# Mutating a nanobody against a lipocalin-like protein

The target was a lipocalin-like domain-containing protein from Saprospirales, possibly a single domain of it.

Target sequence: MIMKYQLILLALIALSSCQKANDKNPMLYGKWQGTEWLIMDKPSDIDASQVHFEFKEEGAYSASFGSQNQSGIWRTDKDKLYTTETGKQEIMVKLLKVDAAVLEFEMNRGGQKEILKLAKQ

Starting nanobody, numbered sequentially along the chain: QVQLVESGGGLVQPGGSLRLSCAASGSDIIIDIMGWYRQAPGEQRESVASMARDGTANYADSVKGRFTISRDNAKNTVALQMNSLKPEDTAVYYCHAIIEVPGFVLDYWGQGTQVTVSS

This is the structural model for those sequences.
Amino acid sequence: MIMKYQLILLALIALSSCQKANDKNPMLYGKWQGTEWLIMDKPSDIDASQVHFEFKEEGAYSASFGSQNQSGIWRTDKDKLYTTETGKQEIMVKLLKVDAAVLEFEMNRGGQKEILKLAKQ
Amino acid sequence: QVQLVESGGGLVQPGGSLRLSCAASGSDIIIDIMGWYRQAPGEQRESVASMARDGTANYADSVKGRFTISRDNAKNTVALQMNSLKPEDTAVYYCHAIIEVPGFVLDYWGQGTQVTVSS
């Protein structure tokens, strides 16, 4: 009787763990380098090639721009990417495109639409 | 490339005033924080004042009540009104801009403008 309830409880815990693992889009795993940074759908003069991201399966990310580096945690929910830089608040961006080769995310900064395009490394 | 261009530095007597200006050029990107740092010879660069887009300002204790930061979000400009200047305010003053994006922060720096407070 007791062992029967312990197996049921372990199964419920395992299902909960699987659901939490589904909050990471596997297409994001790995290293990405920026290719273009659009402001209001127009190319900017920001050198997007200095942007690097790495999304790790365990939910950590690292990001850089040139010599500037930051890290934190990430998760996804459908077409939304959430990042939390260590010691800061969670931020959401829309995933416009994510496949084996290309990542594009949309930011709204002060009411201005911006798109960062990246290529898989 | 975002480029920051400072102006308004110079030589002034103690108790005098200067107004520094900085404009971001070469980009129409939104800048989240604009501000000023300074560095005297042999010292580390230190924050003087900063301002977010909503007008929230922060000042170093050593300049509170004497310096006033302002910005024009539409022009991407920031200014520092420096009153009651002291010899210890002598430094190179650098414009600073911060662009916050998901996952990282971009820092941009001006070339610096010399402020000399000398009797």
């Amino acid at each position: 009787m007791i062992m029967k309830y312990q197996l049921i409880l372990l199964a419920l815990i395992a299902l909960s763990s699987c659901q939490k693992a589904n909050d990471k889009n596997p297409m994001l795993y790995g290293k990405w380098q920026g290719t273009e940074w659009l402001i209001m759908d127009k190319p900017s003069d920001i050198d997007a090639s200095q942007v690097h991201f790495e999304f790790k399966e365990e939910g950590a990310y690292s990001a850089s721009f040139g010599s500037q580096n930051q890290s934190g945690i990430w998760r996804t929910d459908k077409d939304k990417l959430y990042t939390t830089e260590t010691g800061k608040q969670e931020i959401m961006v829309k995933l416009l495109k994510v496949d084996a080769a290309v990542l594009e995310f949309e930011m709204n900064r002060g009411g201005q639409k911006e798109i960062l395009k990246l290529a898989k490394q | 490339q975002v480029q920051l261009v400072e102006s308004g530095g110079g030589l002034v007597q103690p108790g005098g005033s200067l107004r520094l200006s900085c404009a971001a050029s070469g980009s129409d990107i939104i800048i989240d924080i604009m501000g000023w740092y300074r560095q005297a010879p042999g010292e580390q660069r230190e924050s003087v004042a900063s301002m977010a887009r909503d007008g929230t300002a922060n000042y170093a204790d050593s300049v509170k009540g004497r310096f006033t930061i302002s910005r024009d979000n539409a022009k991407n400009t920031v200014a520092l009104q420096m009153n009651s200047l002291k010899p210890e305010d002598t430094a190179v003053y650098y414009c600073h801009a911060i662009i916050e994006v998901p996952g990282f922060v971009l820092d941009y720096w001006g070339q610096g403008t010399q402020v000399t407070v000398s009797s």

All structures and binding outcomes here were predicted by modelling, not measured.

## p.Asp28Glu and p.Phe104Tyr

The first design combined p.Asp28Glu in CDR1 with p.Phe104Tyr in CDR3, and it came out behind the starting nanobody in the prediction. The binder's Asp28 had only grazed target Ile39 and Gln112, whereas Phe104 lay against target Trp37, Val51, Phe53, Ala63, Phe65 and Gln70. Tyrosine's hydroxyl may have suited this largely nonpolar site poorly, but the mutant could not be placed reliably and neither mutation could be singled out. The starting sequence remained the template, the best design so far.

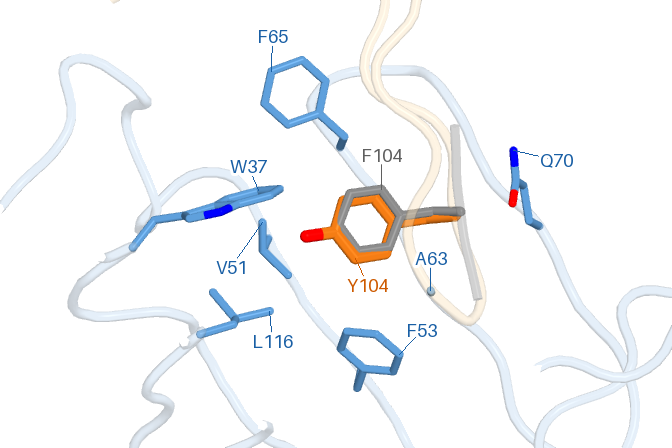
Binder p.Phe104Tyr (old side chain gray, new orange) is shown near target Trp37, Phe53 and Phe65 (blue). In every panel, a dashed line is a polar contact in that particular model; the text counts only contacts that most of the models share.

## p.Ile29Leu

With p.Ile29Leu in CDR1, predicted binding was essentially unchanged. Isoleucine had touched target Trp37, Ile39 and Ile46, and leucine kept all but Ile39. The two isomers seemed to serve this hydrophobic patch about equally, and the template kept Ile29.

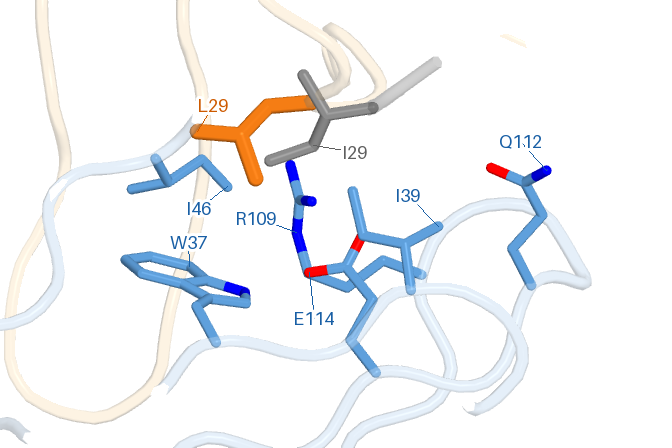
Binder p.Ile29Leu is shown with target Trp37, Ile39 and Ile46.

## p.Ile30Met and p.Pro102Phe

Together, p.Ile30Met in CDR1 and p.Pro102Phe in CDR3 were computed to be favorable. The binder's Met30 kept a backbone hydrogen bond to target Arg109, added one to Gln112, and rested against Arg109 instead of Gly110 and Gln112.

In CDR3, Pro102 had touched target Ile91, Val93 and Met107. Phenylalanine gave up Ile91 but also reached Trp37, Phe105, Glu114, Ile115 and Leu116, and the binder's Gly103 and Val105 gained backbone hydrogen bonds to target Gln70 and Gln68, respectively. The ring plausibly covered hydrophobic surface beyond proline's reach, although the credit could not be divided. Both mutations entered the template.

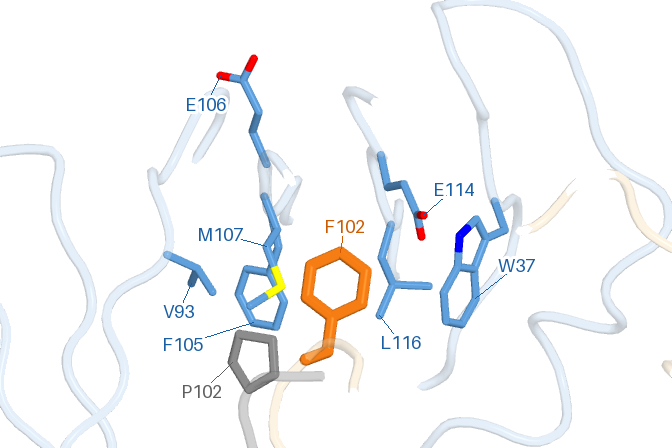
Binder p.Pro102Phe is shown with target Trp37, Phe105, Met107 and Leu116.

## p.Gly103Val and p.Phe104Tyr

The predicted effect of pairing p.Gly103Val with p.Phe104Tyr in CDR3 was strongly negative. In the template, Gly103 hydrogen-bonded through its backbone to target Gln70, while Phe104 met target Phe53, Ala63, Ser64, Phe65 and Gln70. No dependable model of the mutant complex emerged, so the effects of valine's branching and tyrosine's hydroxyl could not be separated. Both were discarded.

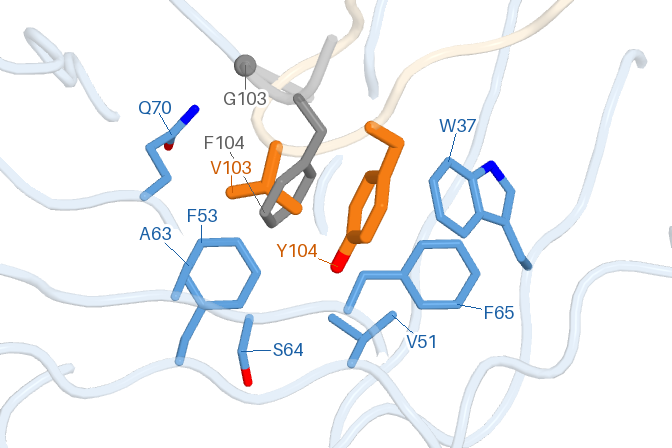
Binder p.Gly103Val and p.Phe104Tyr are shown near target Phe53, Phe65 and Gln70.

## p.Ile29Tyr and p.Val101Asn

A design carrying p.Ile29Tyr in CDR1 and p.Val101Asn in CDR3 came out far behind in the prediction. The template's Ile29 touched target Ile39 and Glu114, and its Val101 touched target Trp37 and Arg109. Replacing aliphatic side chains with more polar ones may have spoiled this packing, but the binding arrangement was too uncertain to tell. The template stood.

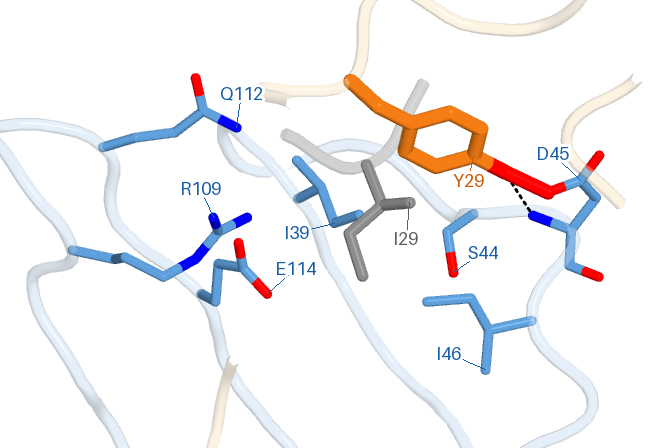
Binder p.Ile29Tyr is shown near target Ile39, Ile46 and Glu114.

## p.Ile29Leu and p.Phe104Trp

Combining p.Ile29Leu with p.Phe104Trp reduced predicted binding. The binder's Leu29 kept target Ile39 and exchanged Glu114 for Ile46. Trp104 retained phenylalanine's partners and added target Val51, but nearby Phe102 gained target Phe53 while losing Trp37, Glu114 and Leu116. Since p.Ile29Leu had been neutral earlier, the bulky indole disturbing its neighbor was the likelier, though unproven, cause. Neither mutation was kept.

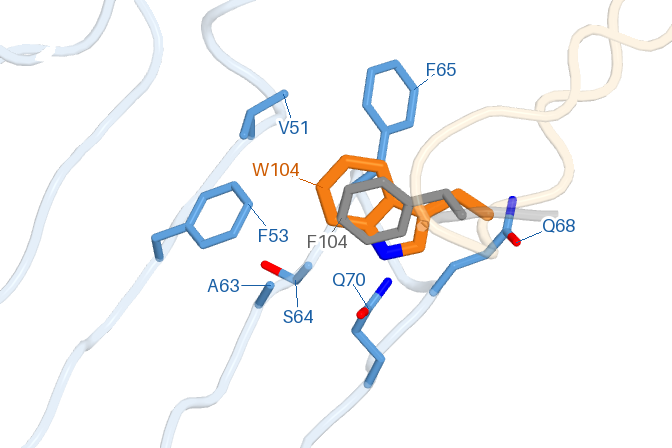
Binder p.Phe104Trp is shown with target Val51, Phe53 and Phe65.

## p.Gly103Leu

The CDR3 mutation p.Gly103Leu was expected to help greatly. Glycine had offered only its backbone hydrogen bond to target Gln70. Leucine preserved that bond and settled among target Phe53, Leu81, Thr83, Ile91, Met92 and Val93, apparently filling a hydrophobic pocket that glycine left vacant. Elsewhere, the binder's Asp28 gained hydrogen bonds with target Asp45 despite their like charges, while Met30 and Val105 lost their bonds to target Gln112 and Gln68. This design became the template.

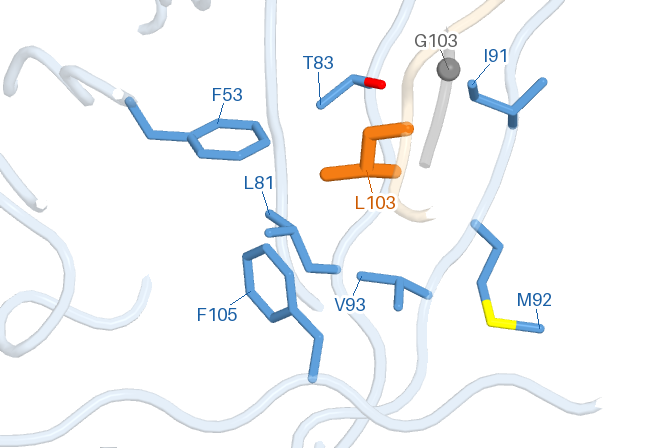
Binder p.Gly103Leu is shown with target Phe53, Leu81, Ile91 and Val93.

## p.Phe104Tyr

On its own, p.Phe104Tyr was computed to be highly unfavorable. The binder's Phe104 had nestled against target Val51, Phe53, Ala63, Ser64, Phe65 and Gln70, but the tyrosine design found no convincing position on the target. This time the added hydroxyl was the only difference, suggesting that the site lacked room or a hydrogen-bonding partner for it. The template was retained.

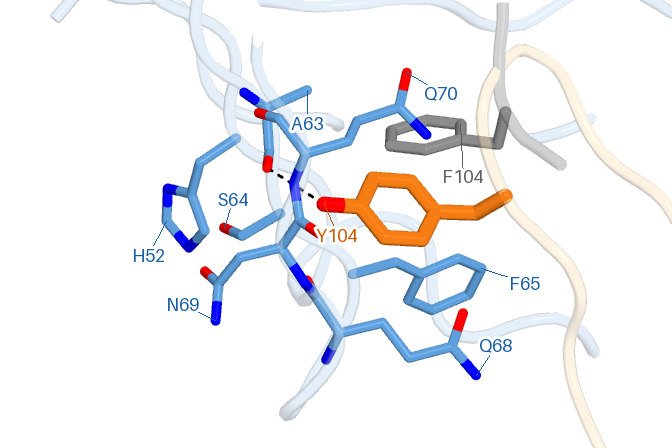
Binder p.Phe104Tyr is shown near target Ala63, Ser64, Phe65 and Gln70.

## p.Phe104Leu

Predicted binding was improved by p.Phe104Leu. Leucine kept the hydrophobic partners, target Val51, Phe53 and Phe65, and relinquished Ala63, Ser64 and Gln70. The binder's Val105 gained a backbone hydrogen bond to target Gln70, although Phe102 lost target Val93. Taken with the tyrosine and tryptophan designs, this suggested that a compact nonpolar side chain suited the site better than extra bulk. Leu104 joined the template.

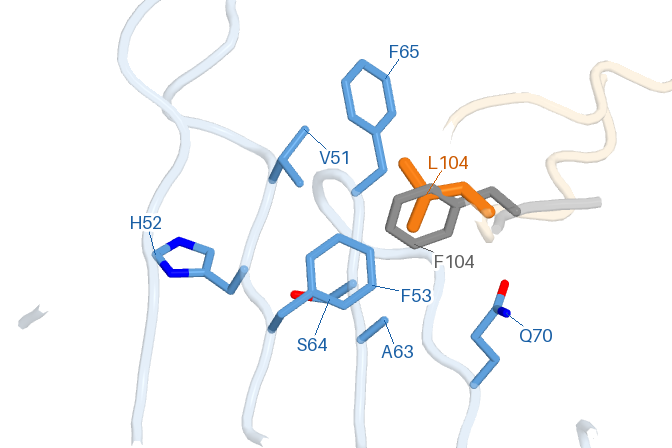
Binder p.Phe104Leu is shown with target Val51, Phe53 and Phe65.

## p.Asp28Arg and p.Met30Gly

The CDR1 pair p.Asp28Arg and p.Met30Gly was expected to hurt. Arg28 replaced aspartate's hydrogen bonds and like-charge approach to target Asp45 with a salt bridge. Gly30 kept the backbone bond to target Arg109 but lost methionine's packing against Arg109, Gly110 and Gln112, and the binder's Arg53 came close to the similarly charged Arg109. These costs may have outweighed the salt bridge, though neither mutation was tested alone. Both were dropped.

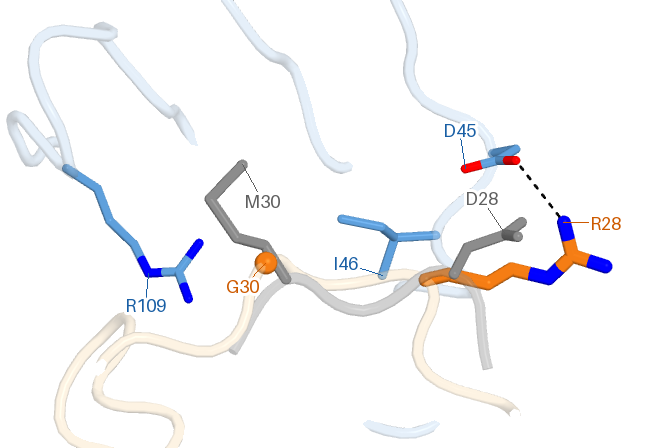
Binder p.Asp28Arg and p.Met30Gly are shown with target Asp45, Ile46 and Arg109, with the old binder laid onto the new pose.

## p.Met30His

The p.Met30His design came out behind in the prediction. Histidine maintained the backbone bond to target Arg109 and formed a hydrogen bond to Gln112, yet lacked methionine's close fit along Arg109, Gly110 and Gln112. The polar contact seemingly did not repay the lost packing, so Met30 stayed.

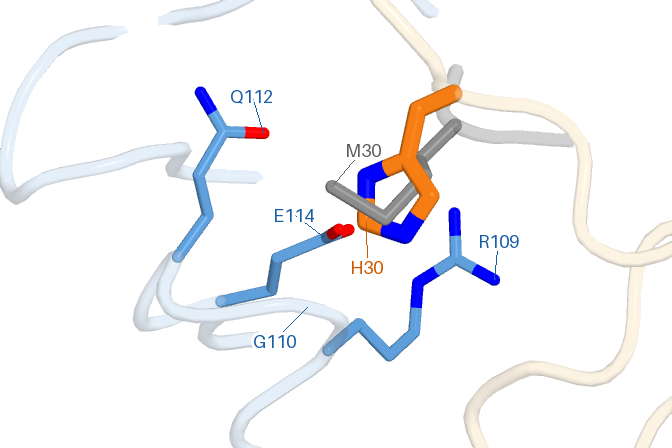
Binder p.Met30His is shown with target Arg109, Gly110 and Gln112.

## p.Met30Arg and p.Leu103Gly

With p.Met30Arg and p.Leu103Gly together, predicted binding was sharply reduced. The complex could not be modelled with confidence, but the template's contacts suggested two liabilities. Arginine would bring positive charge beside target Arg109, and glycine would vacate the pocket where Leu103 met target Phe53, Leu81, Ile91, Val93 and Phe105, undoing a large earlier gain. The template was left unchanged.

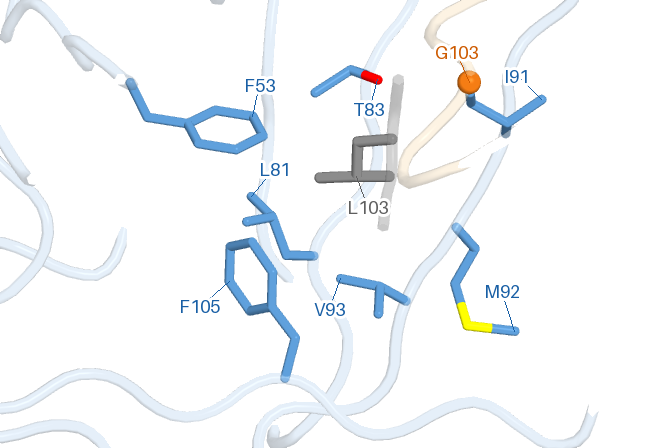
Binder p.Leu103Gly is shown with target Phe53, Leu81, Ile91 and Val93, with the variant laid onto the template's pose.

## p.Leu103Asn

For p.Leu103Asn, the predicted effect was markedly negative. Asparagine hydrogen-bonded to target Tyr61 and Thr83 and touched Tyr61 and Ile91, but lost leucine's contacts with Phe53, Leu81, Met92, Val93 and Phe105, along with the backbone bond to Gln70. The binder's Asp28 also lost its bonds to target Asp45. An amide of roughly leucine's size appeared a poor substitute in this oily pocket, and it was rejected.

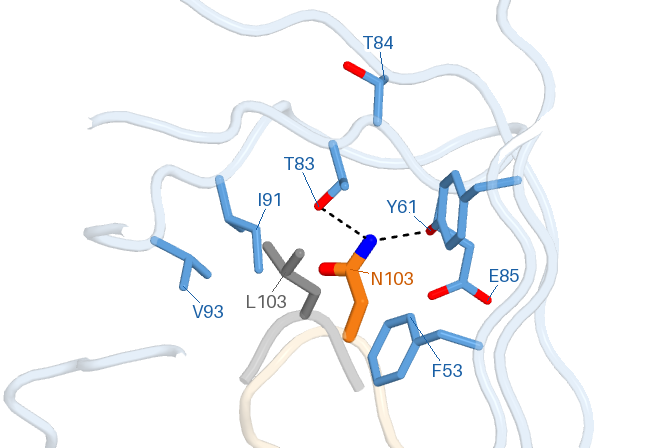
Binder p.Leu103Asn is shown with target Tyr61, Thr83 and Ile91.

## p.Leu103Phe

The p.Leu103Phe mutation was expected to hurt substantially. Phenylalanine still touched target Phe53, Leu81, Thr83, Ile91 and Val93, but Met92, Phe105 and the backbone bond to Gln70 were lost, as were the bonds from binder Asp28 to target Asp45. The larger, flat ring may have shifted the loop, implying that shape mattered as well as hydrophobicity. Leu103 remained.

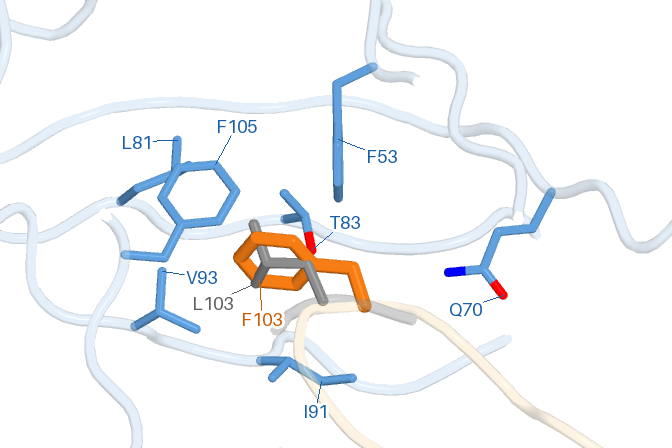
Binder p.Leu103Phe is shown with target Phe53, Gln70, Leu81 and Val93.

## p.Asp32Tyr

In CDR1, p.Asp32Tyr was computed to be very unfavorable. The binder's Asp32 had formed a salt bridge with target Arg109, which uncharged tyrosine could not reproduce. The mutant yielded no trustworthy complex, so the lost charge pair was a likely explanation, though added bulk could also have contributed. The template kept aspartate.

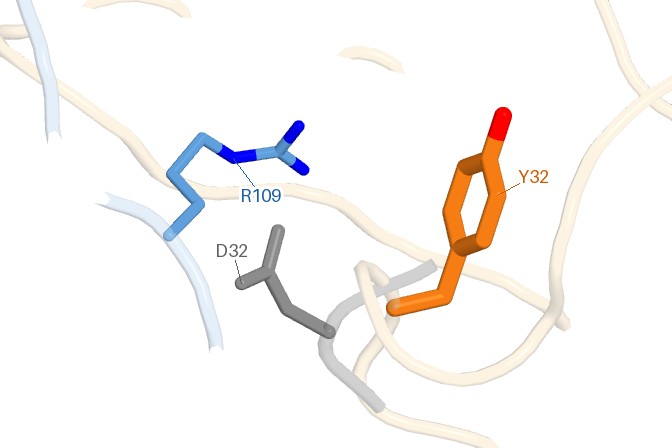
Binder p.Asp32Tyr is shown with target Arg109, with the variant laid onto the template's pose.

## p.Asp107Lys

After the CDR3 charge reversal p.Asp107Lys, predicted binding was about the same. Both residues hydrogen-bonded to target Gln68 through the backbone, which probably explained the tolerance. Lysine's approach to positively charged target Lys88 carried no evident cost, but the mutation offered no gain and was not adopted.

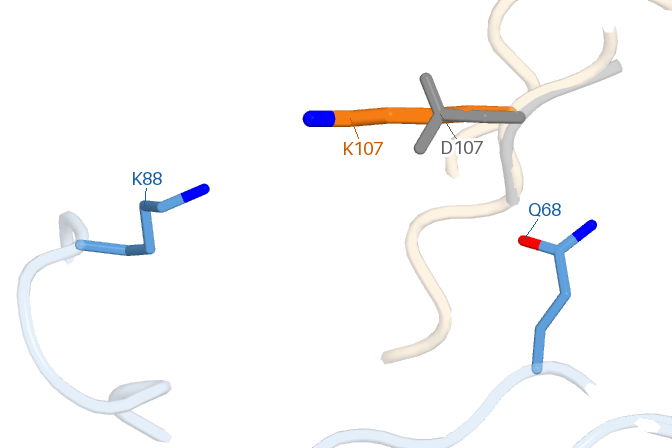
Binder p.Asp107Lys is shown with target Gln68 and Lys88.

## The resulting nanobody

The best design carried p.Ile30Met, p.Pro102Phe, p.Gly103Leu and p.Phe104Leu. It came out far ahead of the starting nanobody in the prediction, with a confidently modelled interface.

Final sequence: QVQLVESGGGLVQPGGSLRLSCAASGSDIMIDIMGWYRQAPGEQRESVASMARDGTANYADSVKGRFTISRDNAKNTVALQMNSLKPEDTAVYYCHAIIEVFLLVLDYWGQGTQVTVSS

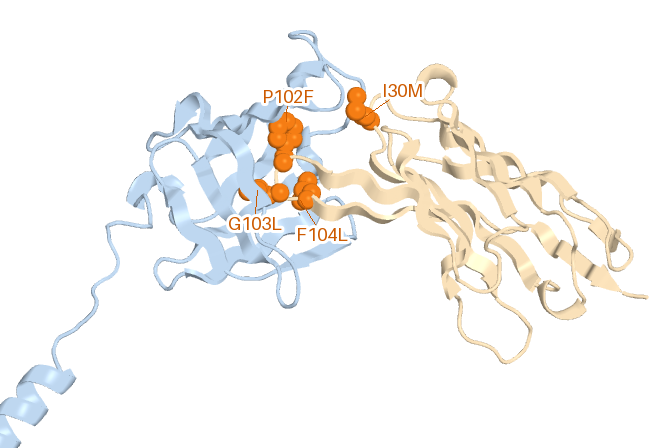
The whole final complex is shown with the target pale blue, the binder pale orange and the side chains that differ from the start as orange spheres.

## What this target wants from a binder

The predictions favored a hydrophobic CDR3 segment with carefully matched side chains. Leucine at binder position 103 gave the clearest gain, in the pocket around target Phe53, Leu81, Ile91 and Val93. Leucine was also preferred at 104, against target Val51, Phe53 and Phe65. Phenylalanine at 102 spanned target Trp37, Phe105, Met107 and Leu116, although it was only introduced alongside Met30. Backbone hydrogen bonds to target Gln68 and Gln70 accompanied this packing.

In CDR1, the models favored aspartate at 32 to pair with target Arg109, and methionine at 30 to lie along Arg109, Gly110 and Gln112. Position 29 tolerated isoleucine or leucine, and CDR3 position 107 accepted either charge.

The predictions argued against glycine, asparagine or phenylalanine at 103, tyrosine and probably tryptophan at 104, histidine at 30, and tyrosine at 32. New hydrogen bonds or salt bridges did not rescue designs that gave up well-fitted packing.